# Editing a minibinder against CcmA

The target was cell shape determination protein CcmA, from unclassified Candidatus Eisenbacteria.

Target sequence: MMKFMSRPEKSEEIPPPNTIIGLGSSVRGTLMVSGTLRIEGEFEGDILNCERLQIGEHGLMRADIEVRDALILGRVVGNVRALGVLEMRSGARVEGDIAATSVVMEQGVHFSGRCTMLDGGTETLEFGSERTHAREHARG

Starting binder sequence: SPRIVITPDSEFLLGPFVTIEVKADEDGNPYALIQDEDGNYYALLDNGKQHKLGKDRARAEELAEEVVRAAQ

Predicted structure:
């Protein structure tokens, strides 16, 4: 009988992450996380084995990141590789190189860096080497 | 919220360092305003097409919105 009920606190329908670095916390190091990591405070270092990364609107992450999916509302400085979807919500700021199968950027997102597609996208299939070769030839 | 999705089929600047600001026109049609290190502006639309807009930001924003509207 969960139909109406609806526990009020469950109205968020967000499963808890396996690990949370809370607002006001600052952590430096290498973190291995199975499942979902949520960053509401500051983290600097490396993240290993993480499936889903969520960076809250106040979160600041200085790391090279490899995950399946990432949801960014706050700030990232470092390279982000998302094997699936990299989603940036309004207000997000990312500085560094990103690579993903799909990148979603809402209005209000700011990104600075290089972007590539992981899925052998059009650029790869249409021969990024050929395009790169042309630039290399033009450069000398 | 208005959003731009970049996939392998998008016309997108690969390789160069860019800055991107995602904006929307008055009707909520999104576009990515992209600037390369040489100061050139581009608009990437939600249909995956990219348009070069020149080096003047104010003019580039005007052109971007014209291009976005024309693509609707």
């Amino acid at each position: 009988m969960m139909k109406f009920m609806s526990r009020p606190e469950k109205s968020e329908e967000i499963p808890p992450p396996n690990t949370i670095i809370g607002l006001g916390s600052s952590v430096r190091g290498t973190l291995m996380v199975s499942g979902t990591l949520r960053i509401e405070g500051e983290f600097e270092g490396d993240i290993l084995n993480c499936e889903r990364l969520q960076i809250g609107e106040h979160g600041l992450m200085r790391a090279d990141i490899e995950v399946r999916d990432a949801l960014i509302l706050g700030r990232v400085v470092g390279n982000v590789r998302a094997l699936g979807v990299l989603e940036m919500r309004s207000g997000a700021r990312v500085e560094g190189d990103i690579a993903a199968t799909s990148v979603v950027m809402e209005q209000g997102v700011h990104f600075s860096g290089r972007c590539t597609m992981l899925d052998g996208g059009t650029e790869t299939l249409e021969f990024g080497s050929e395009r790169t070769h042309a630039r290399e030839h033009a450069r000398g | 919220s208005p959003r731009i999705v970049i996939t392998p089929d998008s016309e997108f600047l690969l390789g160069p360092f860019v800055t991107i600001e995602v904006k929307a026109d008055e009707d909520g049609n999104p576009y990515a305003l992209i600037q390369d290190e040489d100061g050139n502006y581009y608009a990437l639309l939600d249909n995956g097409k990219q348009h070069k807009l020149g080096k003047d930001r104010a003019r580039a924003e005007e052109l971007a919105e014209e291009v976005v509207r024309a693509a609707q």

Every complex described here was modelled, and every binding outcome was predicted from those models rather than measured.

## Step 1: arginine 3 to methionine, isoleucine 6 to methionine

Changing the binder's arginine 3 and isoleucine 6 to methionine ranked far lower than the starting design. In the binder's first strand, Arg3 had formed salt bridges with target Glu87 and Glu106, while Ile6 had hydrogen-bonded backbone to backbone with target Val103 and rested against Met117. The edited binder could not be placed reliably. Losing a positive charge beside two glutamates was a plausible cause, but neither edit was tested alone. The starting design remained the parent sequence.

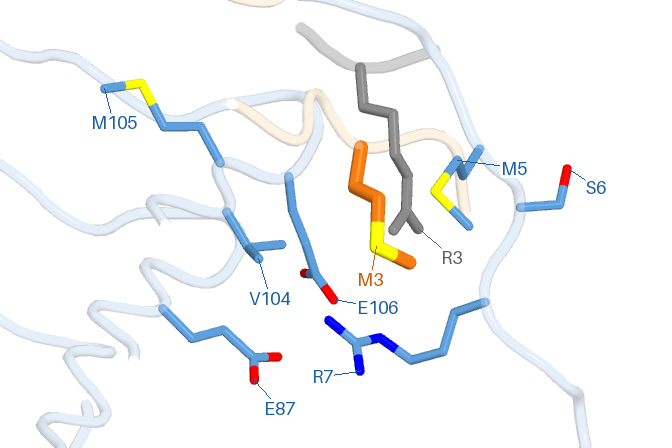
Binder arginine 3 to methionine, with the old side chain in gray, the new one in orange, and target residues including Glu87, Val104 and Glu106 in blue. Dashes in these pictures mark polar contacts in a single prediction; the text goes by what most predictions agree on, which may be fewer bonds.

## Step 2: phenylalanine 17 to histidine

Phenylalanine 17 to histidine was predicted to improve binding and entered the parent sequence. Both rings lay against target Ser112 and Gly113 from a binder loop. A smaller, more polar ring may have suited the serine and nearby backbone, though the unchanged contacts did not establish a reason.

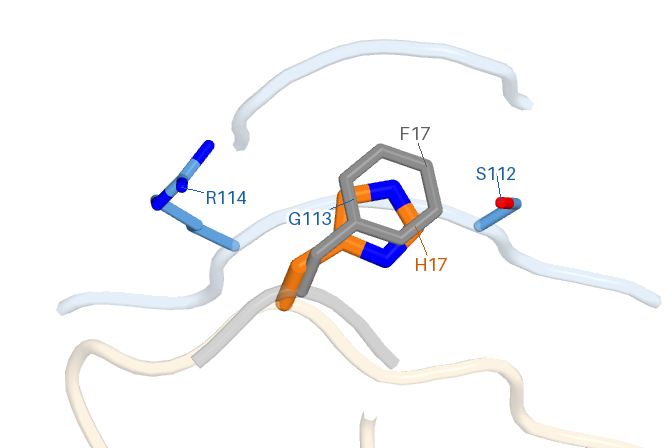
Binder phenylalanine 17 to histidine, beside target Ser112, Gly113 and Arg114.

## Step 3: glutamate 21 to leucine

With glutamate 21 changed to leucine, the modelled interaction got much weaker, and the edit was dropped. Glu21, in the binder's second strand, had leaned on target His110, whereas leucine only grazed Val109. Binder Gly15 also lost its hydrogen bond to target Arg114, and binder Thr19 left target Ser112. A polar partner for His110 may have helped keep this whole stretch seated.

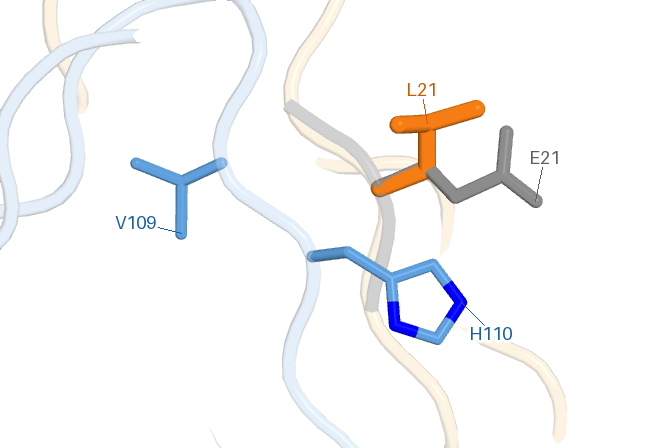
Binder glutamate 21 to leucine, with target Val109 and His110.

## Step 4: valine 18 to tryptophan, threonine 19 to glutamine

Valine 18 to tryptophan with threonine 19 to glutamine came out far behind in the prediction and was not kept. Binder Val18 had shared a backbone hydrogen bond with target Gly113, and Thr19 had touched target Ser112. Afterwards, no dependable binding arrangement emerged. Two compact, strand-favoring residues had given way to larger ones, which may have disturbed strand pairing, but their effects could not be separated.

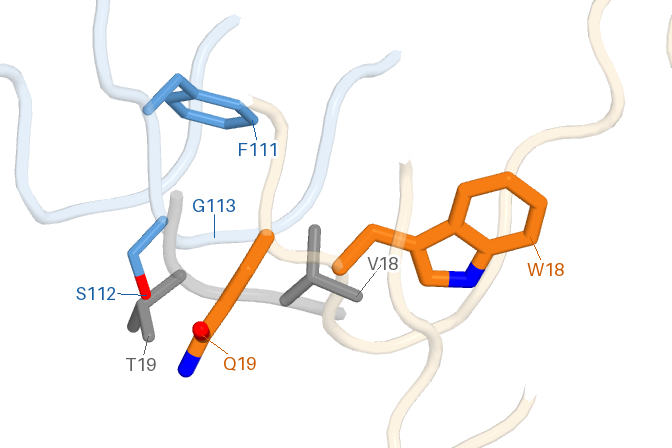
Binder valine 18 to tryptophan and threonine 19 to glutamine, near target Phe111, Ser112 and Gly113.

## Step 5: phenylalanine 12 to tyrosine, valine 18 to leucine

Phenylalanine 12 to tyrosine and valine 18 to leucine together ranked lower, so the parent sequence stood. In the binder loop, Tyr12 gave up the contact Phe12 had made with target Cys115. Leu18 retained the backbone bond to target Gly113, but binder Gly15 lost its bond to target Arg114, and binder His17 and Thr19 came away from target Ser112. Either the added hydroxyl or the reshaped strand side chain could have unsettled this region.

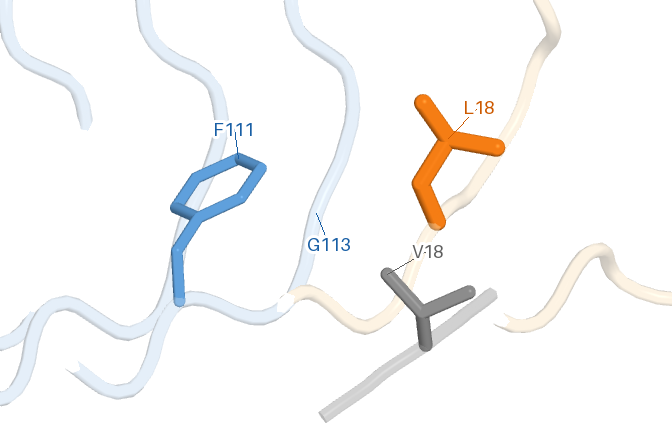
Binder valine 18 to leucine, with target Phe111 and Gly113.

## Step 6: proline 16 to serine

Proline 16 to serine came out ahead in the prediction and was carried forward. Either residue at this binder loop position only brushed target Gly113 and Arg114, so direct contacts did not explain the gain. Removing proline's backbone constraint may have let the loop settle more comfortably.

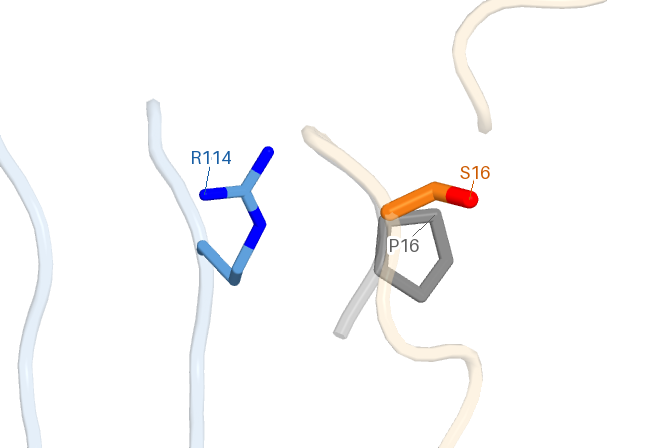
Binder proline 16 to serine, near target Arg114.

## Step 7: threonine 7 to tyrosine, alanine 24 to tyrosine

Changing both threonine 7 and alanine 24 to tyrosine was predicted to impair binding severely, and the pair was discarded. Binder Thr7 had only skimmed target Thr101, Ser102 and Met117, while Ala24 had sat against target Gln107. With the tyrosines, the binder's placement became uncertain. One or both rings may have been too bulky.

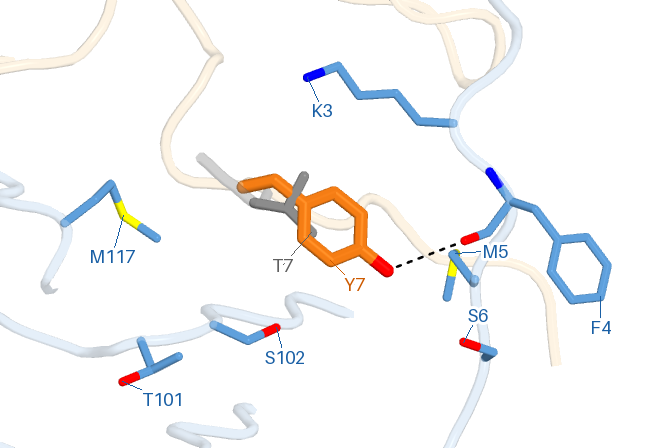
Binder threonine 7 to tyrosine, with target residues including Thr101, Ser102 and Met117.

## Step 8: valine 5 to threonine, glutamine 50 to leucine

Valine 5 to threonine with glutamine 50 to leucine ranked about level with the parent sequence, which was retained. Binder Thr5 rested on target Val104 as valine had. Position 50, in the binder's fifth strand, made no lasting target contact with either side chain.

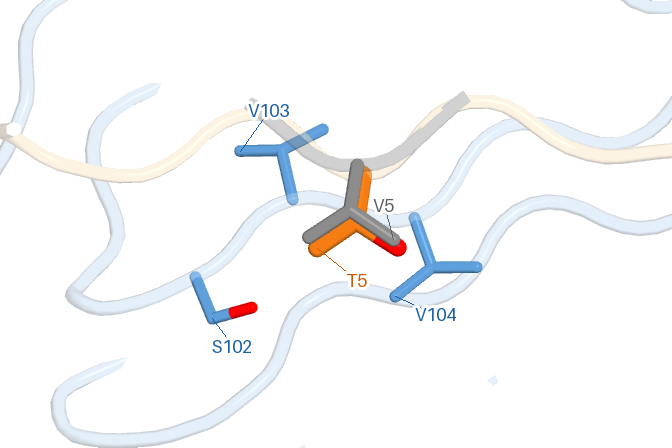
Binder valine 5 to threonine near target Ser102, Val103 and Val104, with the old binder laid onto the new pose.

## Step 9: valine 5 to threonine

Alone, valine 5 to threonine left the modelled interaction essentially unchanged and was not adopted. Contact with target Val104 persisted. Threonine has nearly the same branched shape as valine, which suggested that shape mattered more here than a fully nonpolar surface.

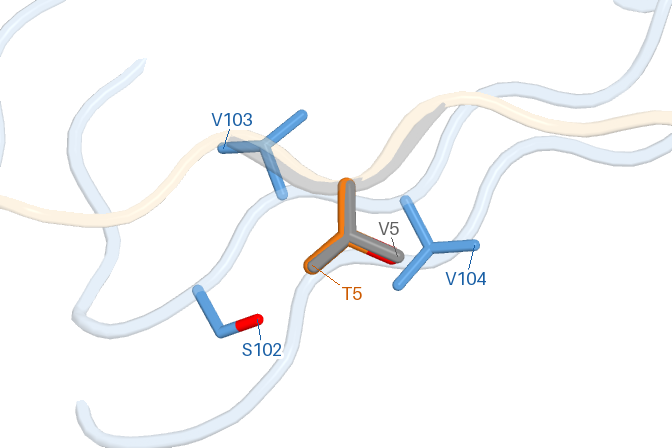
Binder valine 5 to threonine, beside target Ser102, Val103 and Val104.

## Step 10: glutamine 50 to leucine

Glutamine 50 to leucine by itself made no appreciable difference to the prediction and was set aside. Neither residue engaged the target steadily. The level result in step 8 had therefore reflected two neutral edits, with no sign of a gain cancelling a loss.

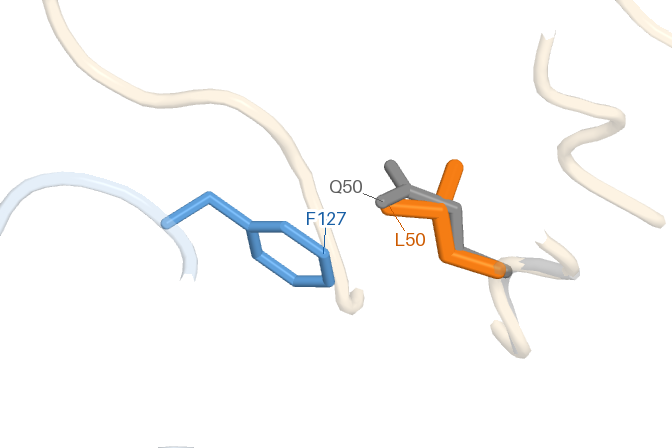
Binder glutamine 50 to leucine and target Phe127, with the old binder superimposed on the new pose.

## Step 11: isoleucine 4 to methionine

The modelled interaction got weaker when isoleucine 4 was changed to methionine, so isoleucine stayed. The backbone hydrogen bond to target Met105 survived, and binder Ile6 even gained contact with that residue, leaving the loss unexplained by contacts. Isoleucine branches at its beta carbon, next to the backbone, and may have held the first strand in shape better than flexible methionine.

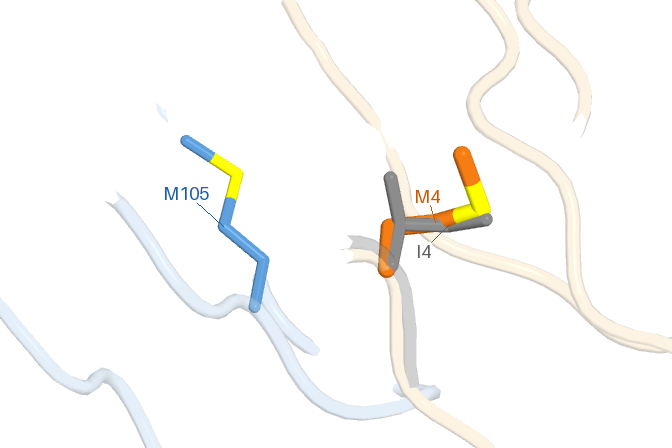
Binder isoleucine 4 to methionine, beside target Met105.

## Step 12: threonine 19 to serine, alanine 24 to isoleucine

Threonine 19 to serine with alanine 24 to isoleucine came out roughly even in the prediction, and neither was kept. Binder Ser19 only brushed target Phe111 and Ser112, where threonine had packed against Ser112. Ile24 maintained alanine's contact with target Gln107. Both edits seemed tolerated, although opposing effects could not be excluded.

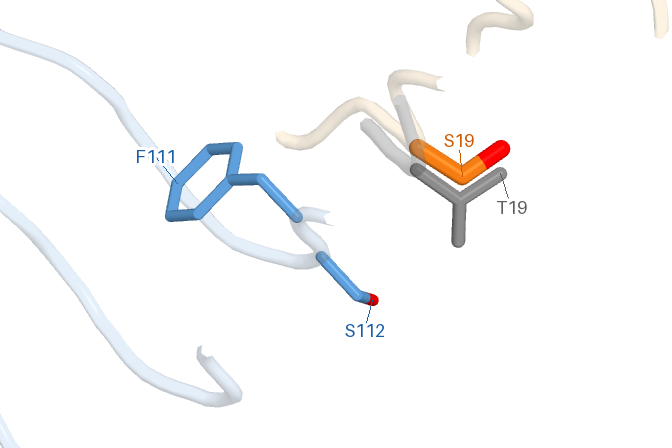
Binder threonine 19 to serine, with target Phe111 and Ser112.

## Step 13: valine 5 to threonine, leucine 14 to glutamate

Valine 5 to threonine combined with leucine 14 to glutamate ranked higher, and both joined the parent sequence. Binder Thr5 again lay on target Val104. Leu14 had made no stable target contact in the previous parent sequence, but Glu14 reached from its loop to form a salt bridge with target Arg135, touch Met117 and hydrogen-bond to that residue's backbone.

Because the threonine edit had been neutral on the same background, the gain most likely came from glutamate. Its carboxylate could pair with a positive charge and accept a hydrogen bond, neither of which a leucine side chain could do.

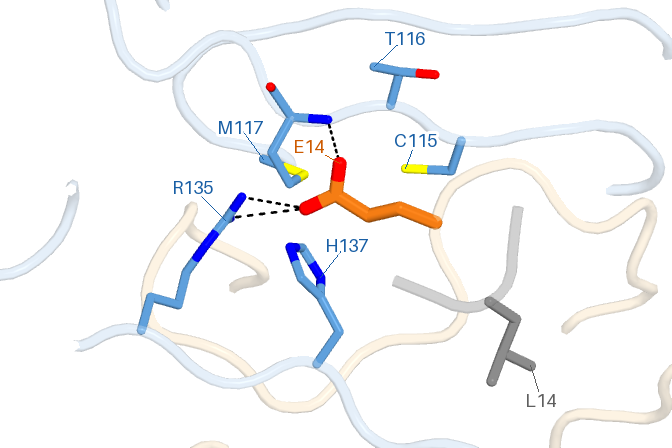
Binder leucine 14 to glutamate near target Thr116, Met117 and Arg135, with the old binder laid onto the new pose.

## Step 14: threonine 5 to glutamate, aspartate 9 to phenylalanine

Together, threonine 5 to glutamate and aspartate 9 to phenylalanine were predicted to impair binding greatly and were dropped. Binder Glu5 traded packing against target Val104 for a hydrogen bond to Ser102, while position 9 had no persistent target contact before or after. Binder Ile6 moved from target Met117 to Val103 and Met105, and binder Phe12 lost target Cys115. A new salt bridge between binder Glu37 and target Arg114 did not rescue the design. The lost nonpolar packing may have outweighed the new contacts, but neither edit could be singled out.

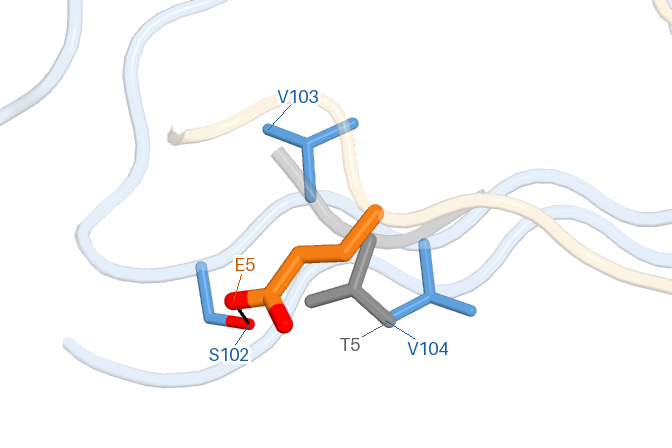
Binder threonine 5 to glutamate, with target Ser102, Val103 and Val104.

## Step 15: phenylalanine 12 to isoleucine

The ranking stayed about the same with phenylalanine 12 changed to isoleucine, and phenylalanine was retained. Binder Ile12 kept the contact with target Cys115 and added Met117, while binder Glu14 gained contact with target Thr116. An aromatic ring thus seemed unnecessary here, and the extra contacts brought no predicted benefit.

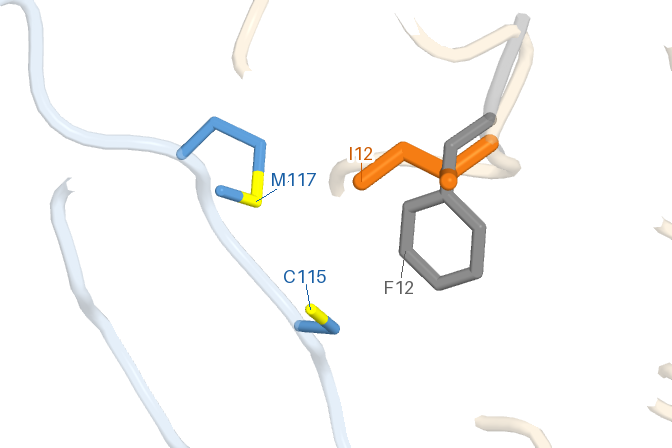
Binder phenylalanine 12 to isoleucine, beside target Cys115 and Met117.

## Step 16: isoleucine 4 to histidine

Isoleucine 4 to histidine ranked far lower and was rejected. Binder His4 lost the backbone hydrogen bond to target Met105 and made only glancing contact with Met105 and Glu106. The binder shifted, its Ser1 leaving target Glu106 and its Pro2 losing both packing and a backbone bond with target Gln107. Together with the methionine result, this suggested that a nonpolar, beta-branched residue helped anchor the start of the chain.

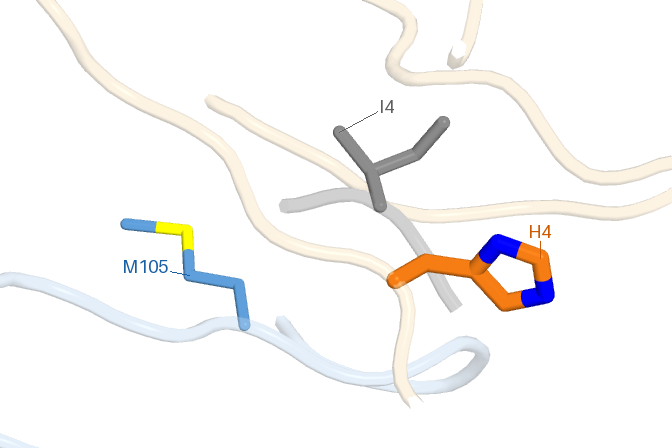
Binder isoleucine 4 to histidine beside target Met105, with the old binder superimposed on the new pose.

## The final design

The best design came from step 13 and ranked far higher than the start. It carried valine 5 to threonine, leucine 14 to glutamate, proline 16 to serine and phenylalanine 17 to histidine, and its interface was predicted with confidence.

Final binder sequence: SPRITITPDSEFLEGSHVTIEVKADEDGNPYALIQDEDGNYYALLDNGKQHKLGKDRARAEELAEEVVRAAQ

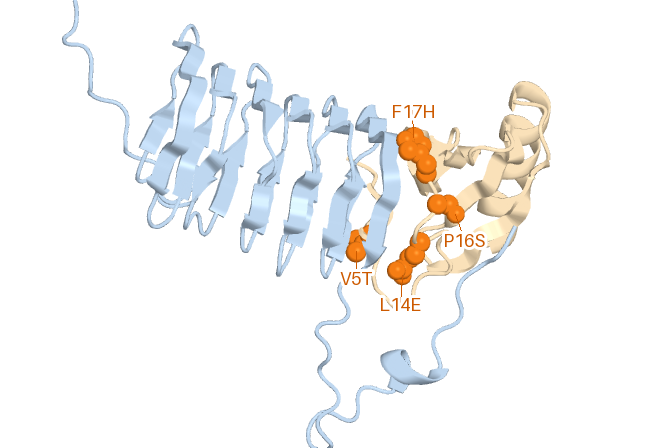
The whole final complex, with the target in pale blue, the binder in pale orange and the side chains that differ from the start as orange spheres.

## What the predictions favored

The predictions favored two binder strands paired backbone to backbone with the target. Binder Ile4 and Ile6 bonded to target Met105 and Val103, while binder Val18, Ile20 and Val22 bonded along target Gly108 to Gly113 and covered Met105 and Phe111 with nonpolar side chains. Isoleucine was the best residue tried at binder position 4, and valine or threonine served at position 5. Binder Arg3, paired with target Glu87, and Glu21, against target His110, appeared worth preserving.

In the binder's connecting loop, the predictions favored phenylalanine or isoleucine at 12, glutamate at 14 for target Arg135 and the Met117 backbone, serine over proline at 16, and histidine over phenylalanine at 17.

They disfavored methionine or histidine at 4 and leucine at 21. Designs also fell behind with methionines at 3 and 6, larger residues at 18, tyrosines at 7 and 24, or glutamate at 5 with phenylalanine at 9, though those cautions rested only on paired edits.